# Fitting a minibinder to an MPN domain

The surface this binder covers, on an MPN domain-containing protein from Bacillaceae, is assembled from helices, strands and loops. Methionines and other nonpolar side chains make up much of it, with charged and polar groups alongside. The binder, an 89-residue helical minibinder, lays its first helix across this surface and adds contacts from its second and third.

Target sequence: MFRELRVPLNPDAGAAAAVNQKFDFYNKNVVYINRSVLNEIINHCREDLPYEACGLLSGQHGRNEMMWKIRSTEKSPTSFAMDMKQVSAALSGMKKLSQTMTGMYHSHPSAAPLPSRDDIRNFHDPAAAYFIISFANRKTSVKCFKIIDHKAFQVKFEVIR

Starting binder: MSSEKSVLLFNLARFIAKVEKALPRFEGKIKNDEGRERFEQLLKLYKEMQSYYNEIKSSPDSDEIFEEAIQIFSNVKKVIKELIRIELE

In silico complex, binder last:
């Protein structure tokens, strides 16, 4: 069941219809993530507290089957930057395994599990699952989004295996 | 657009935005010629990053895209590190 983030802010009728059609196309299937991968993500993000952590996800058939830890070159509780050498190495590793990038993640040590406005504006892969891991209020929470035409839609994800 | 290009553009855009937000702070804390020189170098690199972002967005994928991005990130981080050092002295 989707909430406020699934409805674009102040859409006109034509623009809203076009975005919803793209959302339906890119979200035909449930987002799947392997239990071991979700655990690895949470552990990585917890280890990097109080700083934001980040990484990439890969697999086949759109499933999130592997995690690629990426060092943030920032030590910041409210910002991250991916180490580009590690991004390049991860993408090469995905290719060698005949996998594609299926998602990405980053953490919010103190903020809610919601993407920032800049995240939404600058993310250009509508097929990718965007996971945010939050430790706000001393709770671990994980939400997943699809970002389509500069709008974020919270999507359901299922843990498998 | 490929996932590789999407990740590169996303990471670059976040970095550009961070530098942009920090520019007024560094400008306001310039106290000597060394600091001014480094700030002007940062401005030049910031404009180059914006130009590079647009070039990548309109270009086909290549392995050279990542090498160029790594170099730009390295140069900017080096200048920011120098500015922080001067600011603390």
């Amino acid at each position: 069941m989707f909430r406020e983030l699934r409805v674009p802010l102040n859409p006109d009728a034509g623009a809203a219809a076009a975005v919803n059609q793209k959302f339906d196309f890119y979200n035909k299937n449930v987002v799947y993530i392997n239990r071991s991968v979700l655990n690895e993500i949470i552990n990585h993000c917890r280890e990097d507290l109080p700083y934001e952590a980040c990484g990439l996800l890969s697999g086949q058939h759109g499933r999130n089957e592997m995690m690629w830890k990426i060092r943030s070159t920032e030590k910041s509780p409210t910002s991250f930057a991916m180490d580009m050498k590690q991004v390049s190495a991860a993408l090469s590793g995905m290719k060698k395994l005949s996998q594609t990038m299926t998602g990405m993640y980053h953490s919010h040590p103190s903020a809610a599990p919601l993407p920032s406005r800049d995240d939404i504006r600058n993310f250009h892969d509508p097929a990718a699952a965007y996971f945010i891991i939050s430790f706000a209020n001393r709770k671990t929470s994980v939400k997943c989004f699809k970002i389509i035409d500069h709008k974020a839609f919270q999507v359901k994800f299922e843990v498998i295996r | 657009m490929s996932s590789e290009k999407s990740v590169l553009l996303f990471n670059l855009a976040r970095f550009i935005a961070k530098v942009e937000k920090a520019l007024p702070r560094f400008e306001g804390k310039i106290k000597n010629d060394e600091g001014r020189e480094r700030f002007e170098q940062l401005l030049k690199l910031y404009k180059e990053m914006q130009s590079y972002y647009n070039e990548i967005k309109s270009s086909p994928d290549s392995d050279e895209i990542f090498e160029e991005a790594i170099q730009i990130f390295s140069n900017v981080k080096k200048v920011i590190k120098e500015l922080i050092r001067i600011e603390l002295e």

Every structure and binding outcome here is a computed prediction, with no experimental measurement behind it. Each round makes several replacements in the binder and compares the variant with the reference, meaning the best design so far.

## 1. N11M + K18R + F73Y

In the starting binder, Asn11 hydrogen-bonds to the backbone of target Met82 and touches Met82 and Met84. Lys18 forms a salt bridge with target Glu74, and Phe73 rests against Met84. What follows from replacing all three?

Result: The variant is predicted to bind more tightly and becomes the reference. Met11 gives up the hydrogen bond but adds target Val87 to its contacts, while Arg18 and Tyr73 keep their predecessors' partners. A flexible, nonpolar side chain plausibly suits this methionine-rich patch, though its contribution is not isolated.

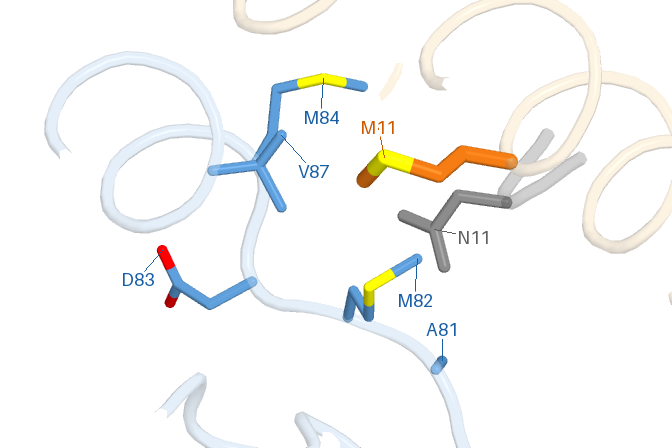
N11M beside target Met82, Met84 and Val87, with the old side chain in gray, the new one in orange and target residues in blue. These views use one predicted model apiece and draw its polar contacts as dashes; the description keeps to bonds found in a majority of the models.

## 2. F10H + A17R + I70A

Binder Phe10 sits among target Phe80, Met82, Met104, Asn122 and Phe123. Ala17 has no steady partner, and Ile70 lies against target Met84 and Lys85. How does the interface respond to histidine, arginine and alanine?

Result: Predicted binding is weaker, so the reference stays. His10 touches Met104, Asp119 and Phe123, Ala70 only grazes Met84, and Arg17 comes near the like-charged target Arg121. Lost packing and charge repulsion could both contribute.

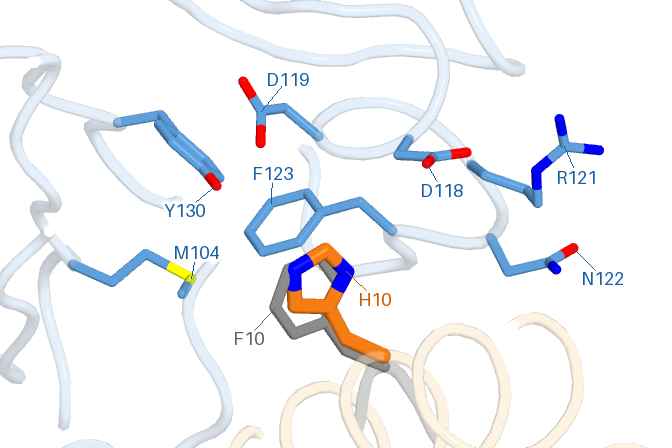
F10H with target Met104, Asp119, Asn122, Phe123 and Tyr130.

## 3. A17R + K81N

Neither Ala17 nor Lys81 of the binder makes steady contact with the target. Does replacing them matter?

Result: The variant is predicted to bind about as tightly as the reference, which is retained. Arg17 forms a salt bridge with target Asp118 but remains close to Arg121, so attraction and repulsion may cancel. Asn81 has no steady partner either.

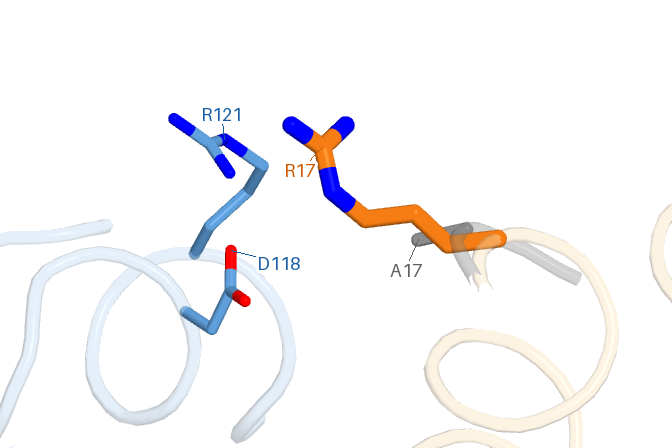
A17R near target Asp118 and Arg121.

## 4. R14G + I70A + V76A

Binder Arg14 lies against target Phe80, hydrogen-bonds to its backbone and forms a salt bridge with Asp119. Ile70 touches target Met84 and Lys85, while Val76 has no steady target contact. What happens when all three shrink?

Result: This combination is predicted to bind far more weakly and is dropped. Gly14 just brushes target Asn122, Ala70 scarcely reaches Met84, and binder Ala69 loses its contact with Met84. Thinner packing by the third helix is one possible cause. Ala76 still makes no target contact but might affect the binder's own fold.

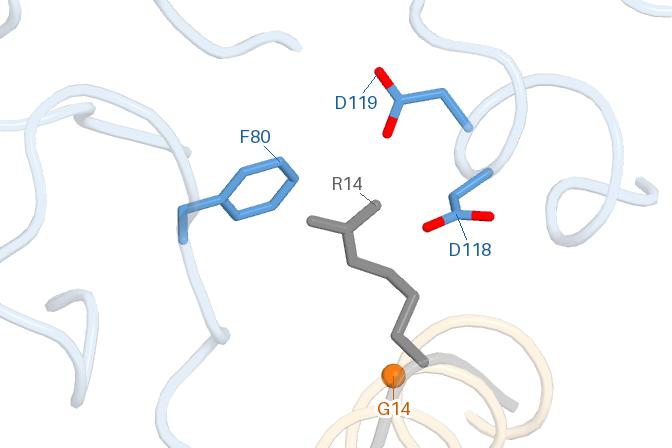
R14G with target Phe80, Asp118 and Asp119.

## 5. S3A + M11F + I70L

Binder Ser3 touches target Met101, Met11 nestles against Met82, Met84 and Val87, and Ile70 meets Met84 and Lys85. How do three nonpolar replacements fare?

Result: The prediction is for much weaker binding, and the reference stands. No reliable placement of the binder emerges, so there are no new contacts to read. A rigid ring may fit less well than methionine at position 11, or leucine's different branching may matter at 70, but both are conjectures.

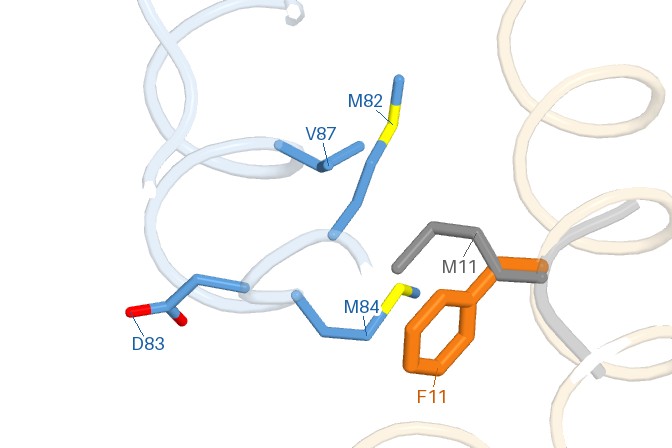
M11F beside target Met82, Met84 and Val87.

## 6. F10H + K77V

Binder Phe10 contacts target Phe80, Met82, Met104, Asn122 and Phe123, whereas Lys77 only grazes Thr73. What does this pair of replacements do?

Result: The variant is predicted to bind far more weakly and is set aside. Its position on the target is uncertain, leaving no contacts to explain the drop. The result applies to this pair in this sequence and need not hold for either replacement elsewhere.

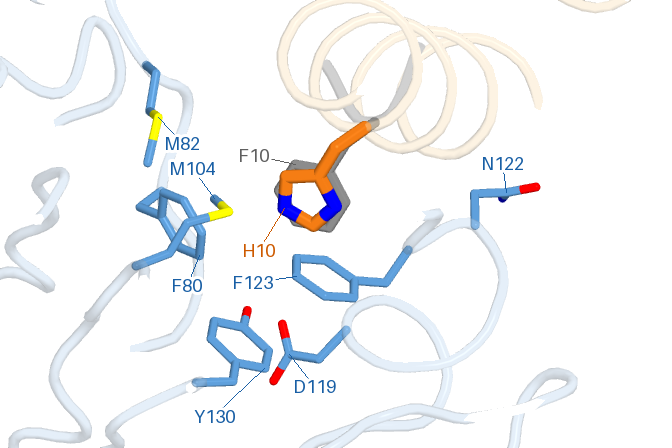
F10H among target Phe80, Met82, Met104, Asn122 and Phe123.

## 7. S6V + R14G

Binder Ser6 sits at the edge of contact with target His124 and Asp125. Arg14 engages target Phe80 and holds its salt bridge to Asp119. What is the net effect of valine and glycine?

Result: Tighter binding is predicted, and both replacements enter the reference. Val6 settles against target Phe123 and Asp125, plausibly covering nonpolar surface that serine left open. Gly14 only brushes Asn122, so the arginine's interactions appear dispensable here. That suggests the drop in round 4 depends on the replacements accompanying R14G.

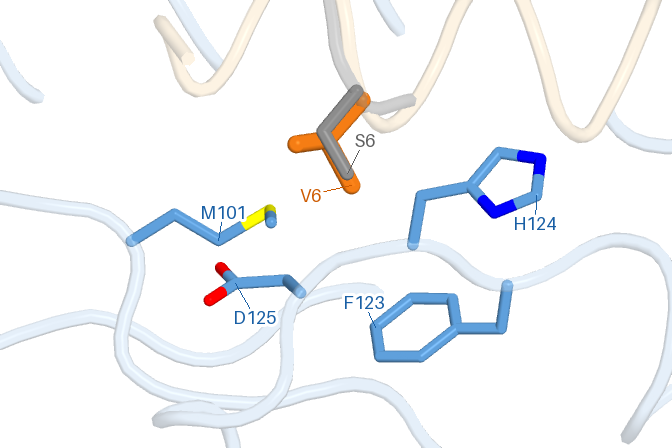
S6V with target Met101, Phe123, His124 and Asp125.

## 8. S3G + V6R + I70L

Binder Ser3 lies against target Met101, Val6 against Phe123 and Asp125, and Ile70 against Met84 and Lys85. How do glycine, arginine and leucine compare?

Result: Binding is predicted to be far weaker, with no dependable model of the complex, and the reference is unchanged. Arginine could in principle pair with Asp125, but it may be too long and polar for the space beside Phe123. Positions 3 and 70 also change in round 5, so they remain suspects.

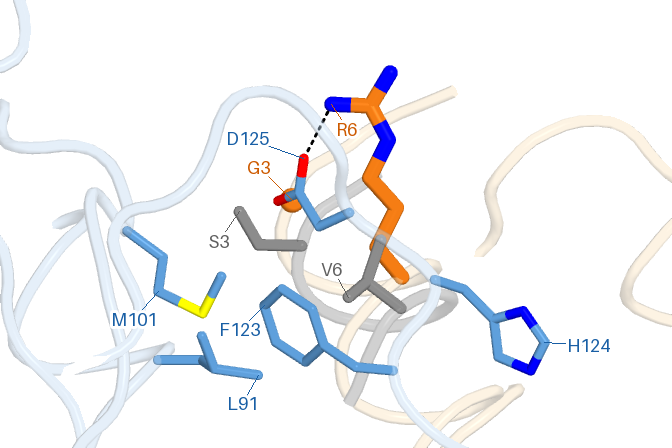
V6R and S3G near target Leu91, Met101, Phe123 and Asp125.

## 9. L9M + M11A + A13V

Binder Leu9 touches target His124, Met11 covers Met82, Met84 and Val87, and Ala13 meets Asn122. What comes of redistributing bulk along the first helix?

Result: The variant is predicted to bind much more weakly and is discarded. The binder shifts, Met9 has no steady partner, and Ala11 hardly reaches the three residues that methionine covered. Val13 still touches Asn122. Alanine probably leaves the patch underfilled, and valine may crowd a close approach, despite a few contacts gained elsewhere.

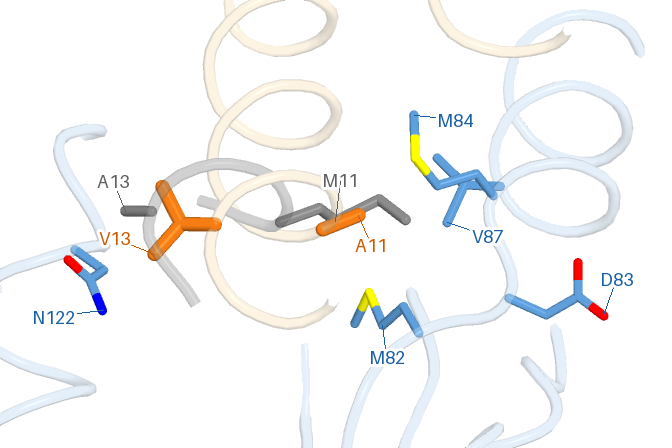
M11A and A13V with target Met82, Met84, Val87 and Asn122.

## 10. E4Y + E37K + K77V

Binder Glu4 touches target Leu91 and forms a salt bridge with Lys95. Glu37 and Lys77 have no steady target contacts in this reference. What happens when these three charged residues are replaced?

Result: The new design is predicted to bind more tightly and takes over as the reference. Tyr4 spreads across Met84, Ser88 and Leu91 on a target helix. The binder shifts, bringing its Val7 against Met82 and Met84 while Met11 leaves Met82. The ring's broad coverage may outweigh the lost salt bridge. Lys37 and Val77 stay clear of the target, though indirect effects are possible.

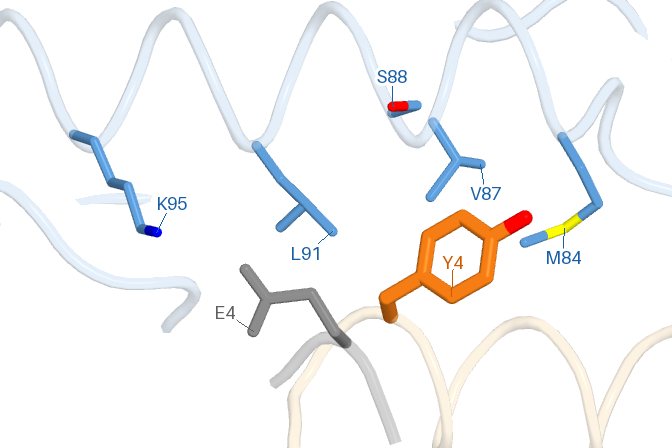
E4Y with target Met84, Ser88, Leu91 and Lys95.

## 11. M1L + L8Q

Binder Met1, just ahead of the first helix, now only grazes target His124, while Leu8 rests on Met84. How do leucine and glutamine serve in their places?

Result: Predicted binding weakens, and the reference holds. Leu1 is as marginal as Met1, and Gln8 makes little contact with Met84. The binder shifts and gains some contacts, but its Tyr4 loses Met84 and its Val7 loses Met82. A polar amide is probably a poor match for the methionine surface.

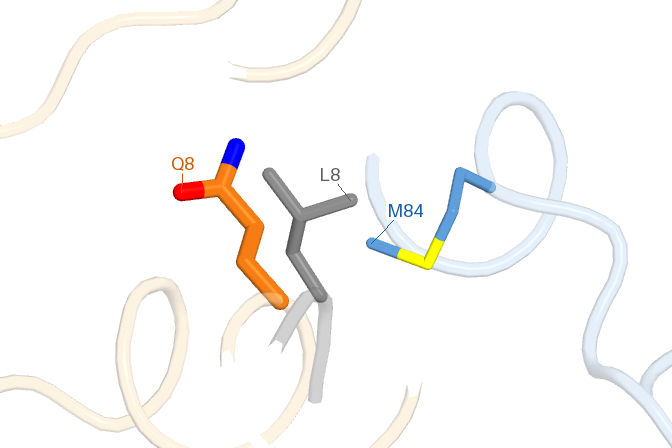
L8Q beside target Met84.

## 12. F10H + A13G

Binder Phe10 now contacts target Phe80, Met104, Asp119, Asn122, Phe123 and Tyr130. Ala13, one helical turn along, touches Asn122. What do histidine and glycine do together?

Result: This pair is predicted to bind more tightly and is carried into the reference. His10 keeps those partners except Asp119, hydrogen-bonds to Tyr130 and makes a backbone-to-backbone hydrogen bond with Asn122. Gly13 barely meets Asn122, and binder Tyr53 gains a hydrogen bond to it.

F10H also appears in rounds 2 and 6, where weaker binding is predicted, so its value seems to depend on context. Glycines at 13 and 14 may leave room for the helix to settle where histidine can both pack and hydrogen-bond.

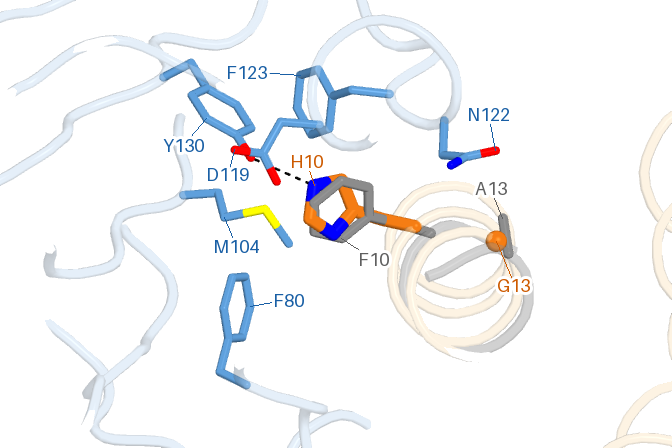
F10H and A13G with target Phe80, Met104, Asn122, Phe123 and Tyr130.

## 13. V6D + L8V

Binder Val6 fits against target Met101, Phe123 and Asp125, and Leu8 against Met84. What is the effect of aspartate and valine?

Result: Far weaker binding is predicted, the binder has no well-defined placement, and the reference remains. Asp6 would put a negative charge beside nonpolar groups and the like-charged Asp125. Val8 is shorter than leucine and less favorable in a helix. Either could contribute.

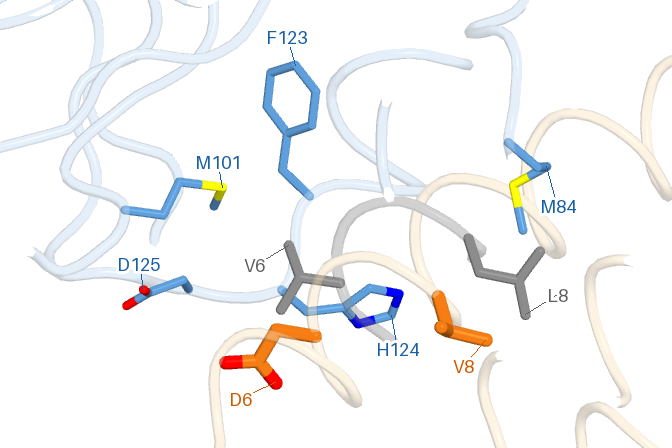
V6D and L8V with target Met84, Met101, Phe123 and Asp125.

## 14. M1V + H10Q + R25K

Binder Met1 is back in contact with target His124. His10 lies among Phe80, Met104 and Phe123 and hydrogen-bonds to Asn122 and Tyr130, while Arg25 has no steady partner. How does the variant compare?

Result: It is predicted to bind much more weakly and is not kept. Val1 loses His124, and Lys25 makes no steady contact. Gln10 hydrogen-bonds to Asp119, Tyr130 and the backbone of Phe123, but loses the Phe80 contact and the backbone bond to Asn122. Extra hydrogen bonds may not make up for a ring's packing.

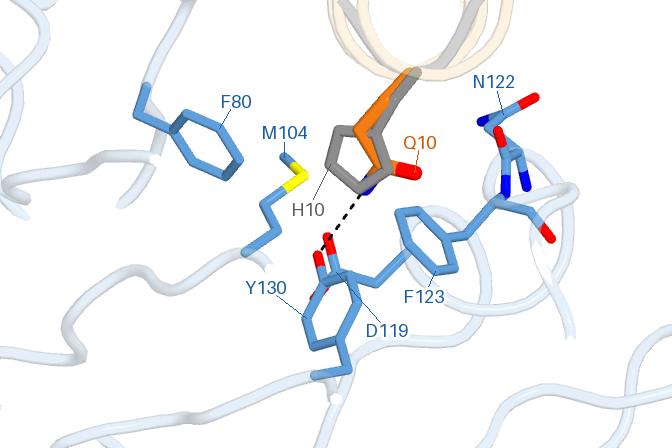
H10Q among target Phe80, Asp119, Asn122, Phe123 and Tyr130.

## 15. G13Q + R18H + K21Y

Binder Gly13 just brushes target Asn122. Arg18 forms a salt bridge with Glu74, touches Ser79 and hydrogen-bonds to the backbone of Phe80, while Lys21 pairs with Asp118. What follows from glutamine, histidine and tyrosine?

Result: The variant is predicted to bind far more weakly, with no trustworthy placement, so the reference stays. Histidine and tyrosine are unlikely to preserve the salt bridges, and glutamine adds bulk where space may be tight. These effects cannot be separated.

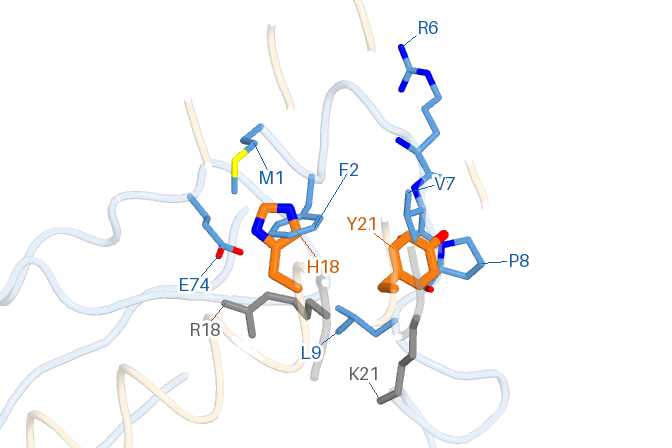
R18H and K21Y, with the variant laid onto the earlier design's pose, shown with target Met1, Phe2, Arg6, Val7, Pro8, Leu9 and Glu74.

## The final design

The best design is the reference from round 12, carrying E4Y + S6V + F10H + N11M + A13G + R14G + K18R + E37K + F73Y + K77V. It is predicted to bind far more tightly than the starting binder, and its interface is modelled with confidence.

Final binder: MSSYKVVLLHMLGGFIARVEKALPRFEGKIKNDEGRKRFEQLLKLYKEMQSYYNEIKSSPDSDEIFEEAIQIYSNVVKVIKELIRIELE

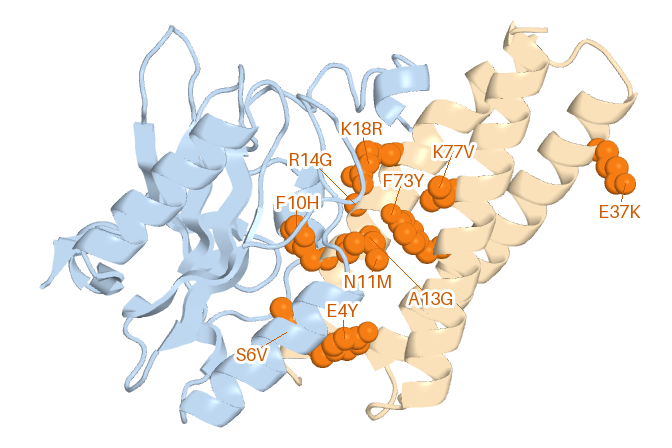
The whole final complex, with the target in pale blue, the binder in pale orange and side chains that differ from the start as orange spheres.

## What this target wants

The predictions favor a first helix that covers target Met82, Met84, Val87, Leu91 and Met101 with largely nonpolar side chains: an aromatic ring at binder position 4, valine at 7, leucine at 8 and flexible methionine at 11. Position 6 suits a compact nonpolar residue against target Phe123. Position 10 suits a ring among target Phe80, Met104, Phe123 and Tyr130, with histidine favored only alongside glycines at 13 and 14.

Around this core, the favored design keeps positive charges at binder 18 and 21, opposite target Glu74 and Asp118. Binder Tyr53 hydrogen-bonds to target Asn122 and His124, Tyr73 bonds to Thr73, and Ile70 adds to the cover over Met84.

The predictions argue against charge at binder position 6, a polar or shorter residue at 8, glutamine at 10, alanine or phenylalanine at 11, bulk at 13, and replacing Ser3 or Ile70. Each of these changes is tried only alongside others, so the cautions are inferences. Overall, close nonpolar packing appears to count for more here than an added salt bridge or hydrogen bond.